Target, the cell division protein ZapA from Lactobacillales (possibly one domain of it): MSEGKRRYKATIDGETYTIIGQKPQEHMRVVAETVDDQLNQLKEMTKGLDKEKRAILLAINAVSDQLAMRKELNEIKEKYKQLEENQEN

Starting design, an antibody Fv: VH: QVQLQQSGAELVRPGTSVKMSCKAAGYKFATSNMGWIKQRPGHGLEWIGDIFPGLGITNYNEKFKVKATLTADTSSVTAYMQLSSLTSEDSAIYYCTRNLLRLLDYWGQGTLVTVSA VL: DIVMTQSPSSLAMSVGQKVTLSCKSSQSLAGLVGGGSKLAWYQQKPGQSPKMLVYFASLRYSGVPDRFIGSGSGTDFTLTISSVQAEDLADYFCQQGSGRRATFGAGTKLELK

A model of the two together, with the target as the first chain:
């Protein structure tokens, strides 16, 4: 049985994809629309980037943002841990 | 085409709040981050923060985290910034921007805020 | 946060001169070989909002004249105006998007000599 597996059909940069995974439909809709929107905006900004380079630039930016968010989250977790320790003592 | 139409100039007193708007058109508002920029003579350009309108997720410059509140209404295609506890340091031109991969490819015309004692 | 340092703070020029504006970042901006660093250049004329000229260090924004040439990588970036026109008199700002928080250089004012 395919319990927990979900299919989401998306159009990204003019191509149709079927995405299979465990995430909710609304989450996948936002992800796919955001990717499509950013690729189309990159295409509008310049005619000098081909489809592959636009996709690679998007991936680099997404990973860079993820790492920055992880660093900030860790800093917040550490501050929270320190606050809890102070109150317990 | 892409349009970012900001609300008009504000003349306000210290200690009060002001809320300005940025109405977007010509692109997918809900899935594009919208940034906010402060400009004062002699202080250059300062990034205040941004918002992802579809999810209401905000990211603030620490300097402005208490000063500014960013919201968005996808049904009216409008983003808002509220500035609280106004002082003369808050007198500036404020721009909304469309954020593309953390670069600011379109800017509104600006909202002048003057805080006068 | 990544600190952006622009030089010079102001520059006087005559129409037709080649002008080079400098922007240096406090940390290396990630990018692909031959460009792709998350660095933009903006032009702001008096009484107007900024307008993007260059993004990813070297790509001209749509509608920007060929005389505007962005280059550089790592920590050192330049905007060159190969033959300055009267309408190019403005403030020029660089901006990085590589960090979590966007930061700007203090700007370079380009004036008529």
């Amino acid at each position: 049985m395919s319990e927990g597996k979900r299919r989401y059909k998306a159009t990204i940069d003019g191509e149709t994809y079927t995405i299979i995974g465990q995430k909710p439909q609304e989450h996948m809709r936002v992800v796919a629309e955001t990717v499509d929107d950013q690729l189309n905006q990159l295409k509008e900004m310049t005619k000098g980037l081909d489809k592959e380079k636009r996709a690679i630039l998007l991936a680099i930016n997404a990973v860079s943002d993820q790492l920055a968010m992880r660093k900030e989250l860790n800093e917040i977790k550490e501050k929270y841990k320190q606050l809890e320790e102070n109150q317990e003592n | 085409q892409v349009q970012l139409q900001q609300s008009g100039a504000e003349l306000v007193r210290p200690g009060t709040s002001v809320k300005m708007s940025c109405k977007a058109a010509g692109y997918k508002f809900a899935t594009s981050n919208m940034g906010w920029i402060k400009q004062r003579p002699g202080h250059g350009l300062e990034w205040i923060g941004d918002i992802f309108p579809g999810l209401g997720i905000t990211n603030y410059n620490e300097k402005f985290k208490v000063k500014a509140t960013l919201t968005a209404d996808t049904s009216s295609v409008t983003a808002y910034m509220q500035l609280s506890s106004l002082t003369s340091e808050d007198s500036a031109i404020y721009y909304c921007t469309r954020n593309l991969l953390r670069l600011l490819d379109y800017w509104g015309q600006g909202t002048l805020v003057t805080v006068s004692a | 946060d990544i600190v952006m340092t622009q030089s010079p703070s102001s520059l006087a020029m005559s129409v037709g001169q080649k002008v080079t504006l400098s922007c240096k970042s406090s940390q290396s901006l990630a990018g692909l070989v031959g460009g792709g660093s998350k660095l933009a250049w903006y032009q702001q004329k008096p009484g107007q909002s900024p307008k993007m000229l260059v993004y990813f260090a070297s790509l001209r924004y749509s509608g920007v004249p060929d005389r505007f040439i962005g280059s550089g990588s790592g920590t050192d970036f330049t905007l060159t105006i190969s033959s300055v026109q009267a309408e190019d008199l403005a403030d020029y700002f660089c901006q990085q998007g590589s960090g979590r928080r966007a930061t700007f250089g203090a700007g370079t004012k380009l004036e008529l000599k």

The site is mostly helical. It combines hydrophobic residues (V30, L42, M45, L57, L58, I60), polar ones (Q38, Q41, N61) and acidic ones (D37, D65, E72), with a loop carrying T46, K47 and L49. Target residues have no prefix, while the antibody's heavy and light chains are marked H: and L: and numbered sequentially, not by an antibody scheme.

All structures and binding effects here come from computation, not experiment. Each design is built on and compared with the reference, the best design so far, which is initially the starting Fv.

The first design edits CDR-H3, with R to T at position H:98 and L to H at H:101, and ranks far worse. In the reference, H:R98 lies against Q41 and H:L101 against L42 and N61. The variant cannot be placed reliably on the target, so its new contacts are unknown. Either the shortened arginine or the more polar ring beside L42 could be responsible.

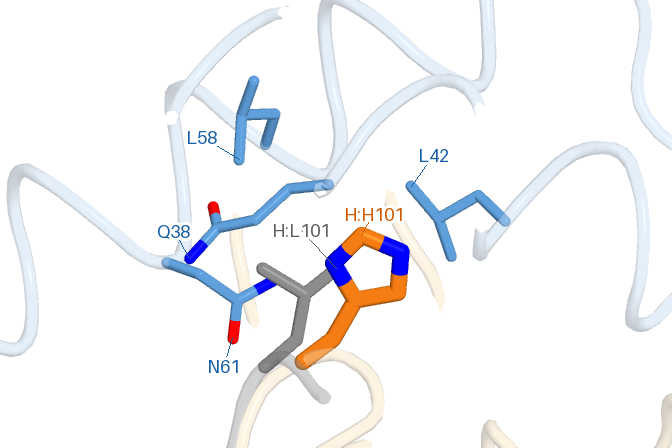
L to H at H:101, overlaid on the reference pose near Q38, L42, L58 and N61, with the old side chain gray, the new one orange and target residues blue. Only one of the repeated predictions is pictured each time, with dashes for its possible hydrogen bonds; the description keeps to bonds found in a majority of the models.

Next come T to Q at H:31, L to P at H:100, L to Y at L:59 and Y to F at L:61. Computed binding goes down sharply, and no dependable complex emerges. H:T31 originally touches E33 and T34 and hydrogen-bonds to D37, L:L59 meets L49, and L:Y61 meets M45. H:L100 nestles among Q38, Q41, L42 and M45, where proline could both shorten its reach and bend the loop, but the edits cannot be judged separately.

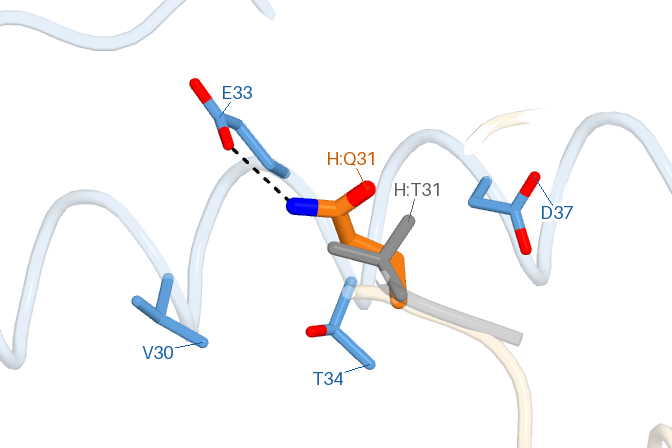
T to Q at H:31, with V30, E33, T34 and D37.

A design with F to Y at H:52, R to K at H:98, L to Y at H:101 and R to P at L:100 is a much poorer predicted binder. Its placement is uncertain. The heavy-chain edits alter contacts with V30, Q41, L42 and N61, while proline removes the charge that pairs L:R100 with E72. Any of these might contribute.

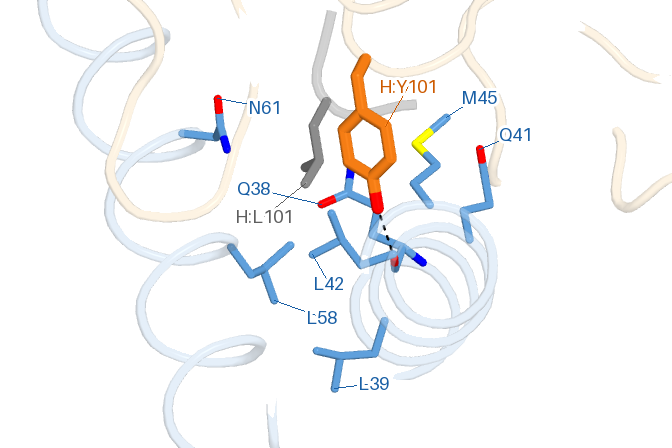
L to Y at H:101, with Q38, L39, Q41, L42, M45, L58 and N61.

On its own, R to S at H:98 comes out far behind in the prediction. Arginine's contact with Q41 seems too modest to explain this, and serine yields no trustworthy pose to inspect. A long, positive side chain may suit the acidic surroundings or support CDR-H3. This result also makes H:98 a suspect in the earlier designs that replace it.

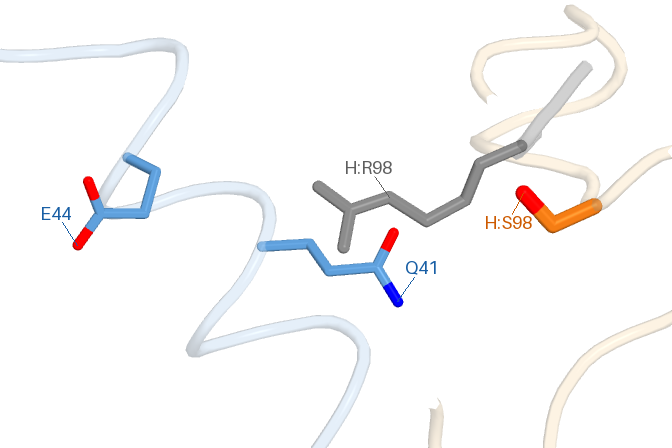
R to S at H:98, with Q41 and E44.

Pairing S to N at H:32 with R to H at H:102 is expected to reduce affinity. H:S32 hydrogen-bonds to D37 and Q41, and H:R102 forms a salt bridge with D65. The new arrangement is unresolved, but asparagine needs different bonding geometry, and the shorter, usually neutral histidine is an unlikely substitute in a salt bridge.

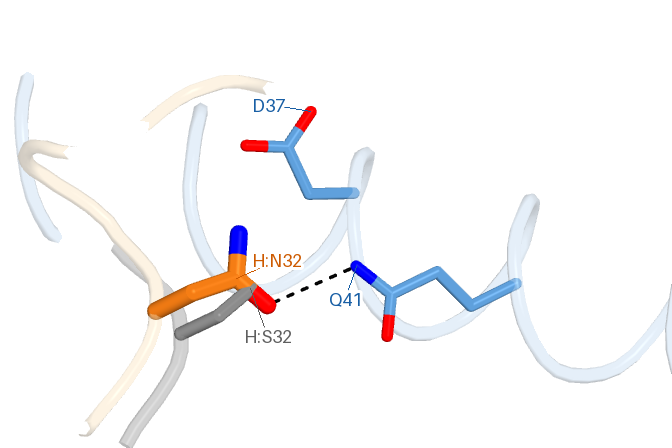
S to N at H:32, with D37 and Q41.

The single edit F to L at H:52, in CDR-H2, ranks worse. Phenylalanine rests on V30, whereas the leucine variant has no convincing docked position. Both residues are hydrophobic, so the ring's size or flat shape probably matters.

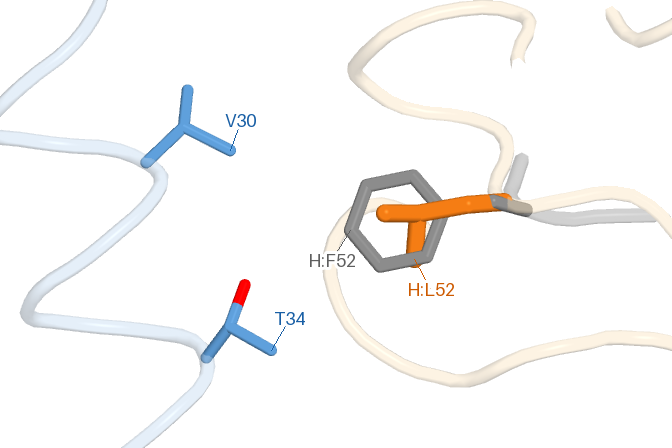
F to L at H:52, with V30 and T34.

That same edit, joined by K to R at H:28, L to T at H:101 and R to F at L:60, lowers computed binding greatly. H:K28 only grazes D36 and D37, and L:R60 only grazes M45. Threonine offers less hydrophobic surface to L42, which may add to the cost at H:52, though no reliable structure confirms this.

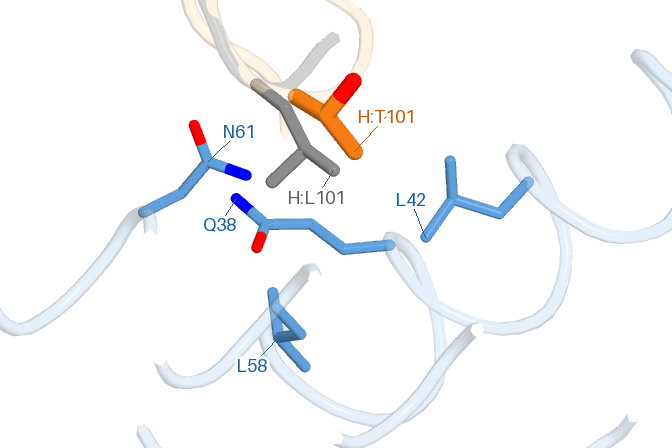
L to T at H:101, overlaid on the reference pose near Q38, L42, L58 and N61.

With S to T at L:98, in CDR-L3, the ranking is about unchanged. Both residues just brush S64, so the added methyl group seems to have little to engage. A salt bridge appears between H:R98 and E44 without a clear benefit, and the starting design remains the reference.

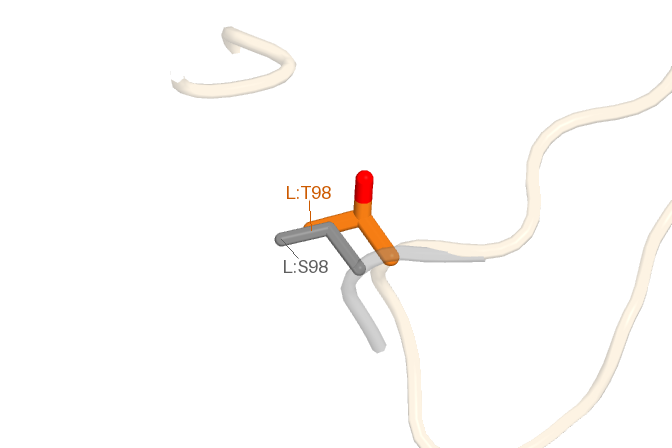
S to T at L:98, with no target residue near enough to draw.

Y to R at L:55 makes a far poorer predicted binder. Although it belongs to the framework, this tyrosine lies against M45 and T46 and hydrogen-bonds to their backbone. Arginine can also donate hydrogen bonds, but its flexible, charged side chain presumably replaces the ring poorly. The model finds no secure fit for it.

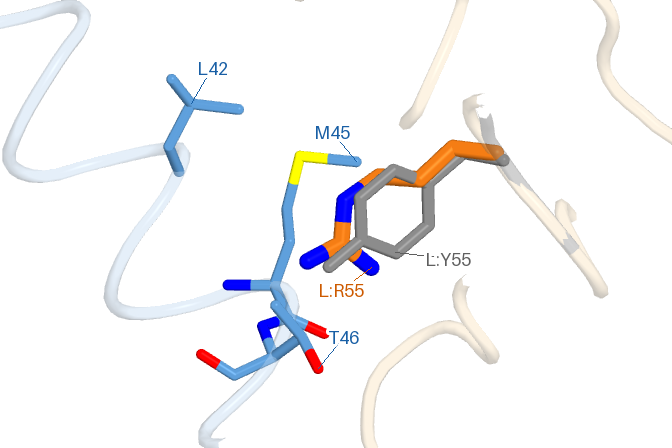
Y to R at L:55, overlaid on the reference pose near L42, M45 and T46.

Another design combines L to A at H:100, G to E at L:36, F to I at L:56 and R to Y at L:100. It falls far behind in the prediction, with its contacts undetermined. The edits trim H:L100, remove the L:F56 ring from L42 and L57, put a charge near L57, and give up the salt bridge to E72. Each is a plausible cost, and none is isolated.

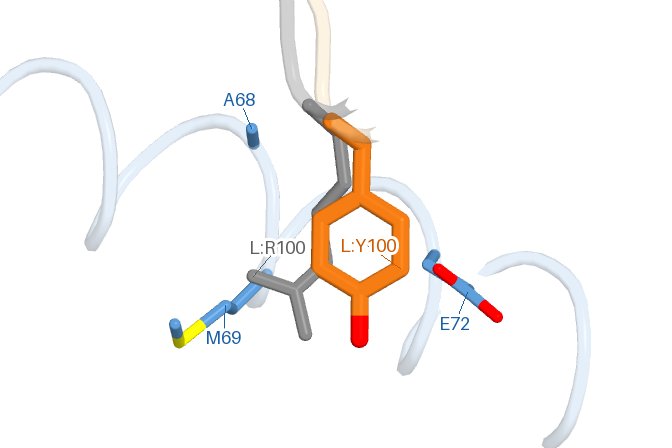
R to Y at L:100, with A68, M69 and E72.

L to F at H:101, together with V to L at L:33, ranks better. Phenylalanine keeps leucine's contacts with L42 and N61 and also reaches Q38 and L58, suggesting room for a larger nonpolar group. Neither residue at L:33 touches the target consistently, so H:F101 is the likelier cause, though it is not tested alone. L:L32 loses contact with I60, and the hydrogen bonds from L:K38 to N61 and L:Y55 to M45 disappear. Both edits enter the new reference.

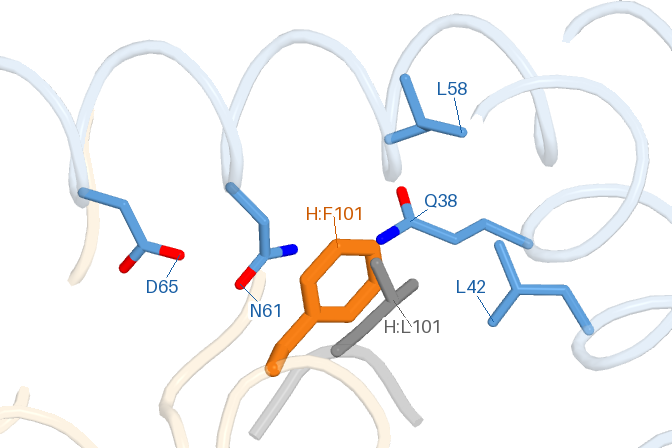
L to F at H:101, with Q38, L42, L58, N61 and D65.

T to V at H:31, in CDR-H1, is expected to enhance affinity. In the current reference, threonine touches E33 and T34 but no longer hydrogen-bonds to D37. Valine, similar in shape, sits against all three. Exchanging an apparently idle hydroxyl for a methyl group may improve the fit, and the edit is kept.

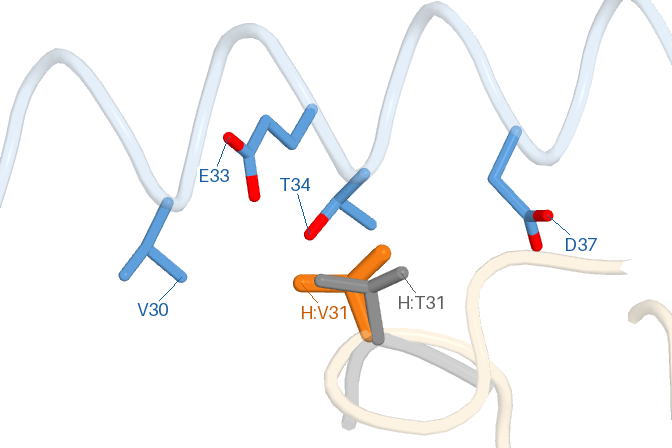
T to V at H:31, with V30, E33, T34 and D37.

Y to A at L:61, in CDR-L2, sends computed binding down. Tyrosine leans on M45, which alanine scarcely reaches, so lost hydrophobic contact is the likely cost. Q41 also exchanges a hydrogen bond with H:D105 for one with H:S32. The reference keeps its tyrosine.

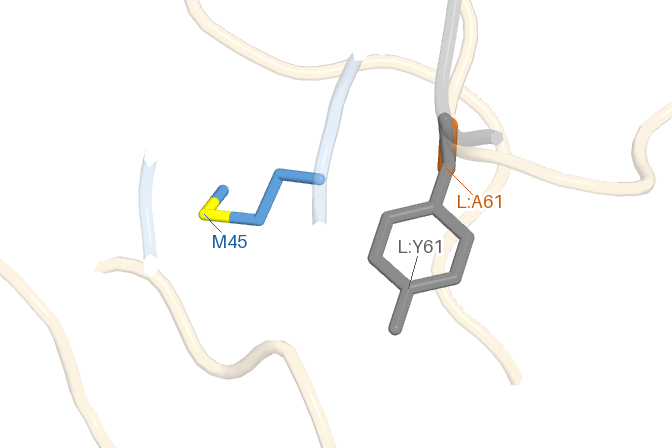
Y to A at L:61, with M45.

K to R at L:38, in CDR-L1, comes out ahead in the prediction. Lysine forms a salt bridge with D65 in the reference. Arginine retains it, settles against N61, and hydrogen-bonds to that residue's side chain and backbone, probably because its broad guanidinium group can serve several partners. H:R98 also gains a salt bridge with D37. This design becomes the reference.

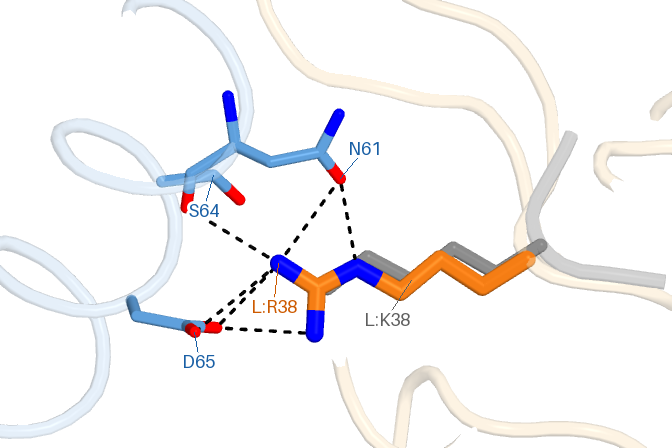
K to R at L:38, with N61, S64 and D65.

The design with F to D at H:101 ranks far worse. The ring it removes lies against L58 and N61, and no credible pose remains. Aspartate would bring a small, negative group close to both L58 and acidic D65. Along with the earlier results, this suggests that the position favors nonpolar bulk.

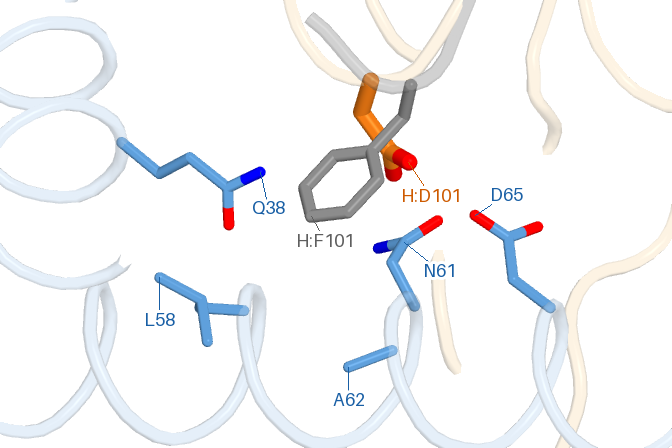
F to D at H:101, overlaid on the reference pose near Q38, L58, N61, A62 and D65.

Combining D to T at H:105, G to I at both L:31 and L:36, and Y to I at L:61 gives a better predicted binder. The glycines have no lasting target contact, but L:I31 reaches I60, N61 and S64, and L:I36 reaches L57 and I60, plausibly covering unused hydrophobic surface. H:T105 keeps aspartate's hydrogen bond to Q41 and contacts with Q41 and M45, without the charge. L:I61 stays against M45, so a ring appears unnecessary there.

Elsewhere, H:L100 gains contact with M45, H:F101 with Q38, and L:S62 hydrogen-bonds to the M45 backbone, while L:L32 leaves S64 and L:M52 leaves M45. All four edits are kept and share the credit.

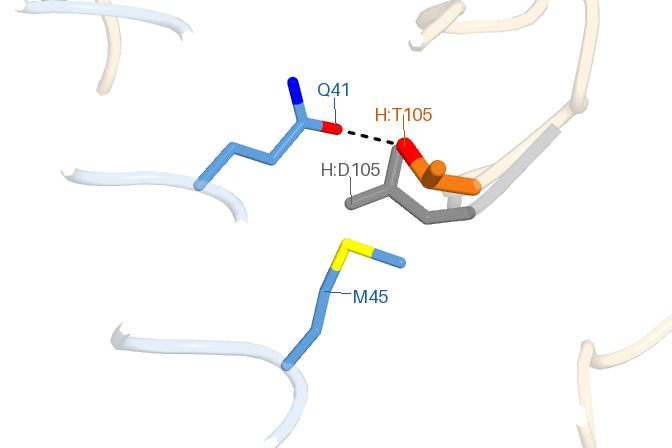
D to T at H:105, with Q41 and M45.

This last design is the best overall, ranking far better than the start with a confidently predicted interface. It carries H:V31, H:F101, H:T105, L:I31, L:L33, L:I36, L:R38 and L:I61.

Final design: VH: QVQLQQSGAELVRPGTSVKMSCKAAGYKFAVSNMGWIKQRPGHGLEWIGDIFPGLGITNYNEKFKVKATLTADTSSVTAYMQLSSLTSEDSAIYYCTRNLFRLLTYWGQGTLVTVSA VL: DIVMTQSPSSLAMSVGQKVTLSCKSSQSLAILLGGISRLAWYQQKPGQSPKMLVYFASLRISGVPDRFIGSGSGTDFTLTISSVQAEDLADYFCQQGSGRRATFGAGTKLELK

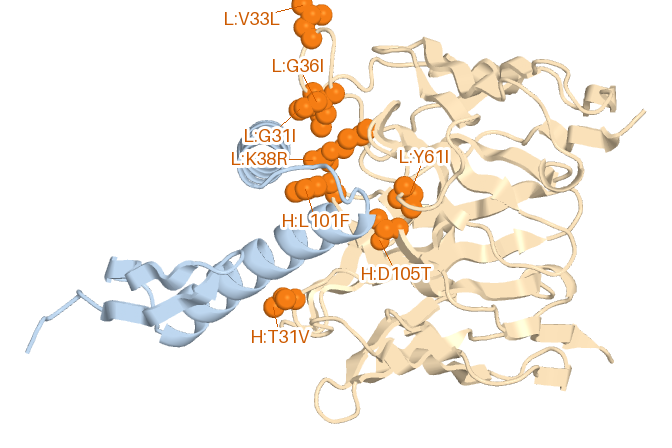
The final complex, with the target pale blue, the binder pale orange and side chains that differ from the start as orange spheres.

The predictions favor a binder that covers ZapA's hydrophobic surface with substantial side chains: H:L100 at L42 and M45, H:F101 at L58, aromatic H:F52 at V30, and L:Y55 and L:I61 around M45. Valine suits H:31. L:F56 at L57 and the isoleucines at L:31 and L:36 near I60 belong to the best design, though their separate contributions are untested.

For the polar surface, the models favor arginine at H:98, beside D37 and Q41, and at L:38, bridging N61 and D65. The best design also retains L:R100 opposite E72 and a hydrogen bond from H:105 to Q41. They argue against shortening H:98, shrinking H:52 or L:61, and replacing the rings at H:101 or L:55 with charged side chains.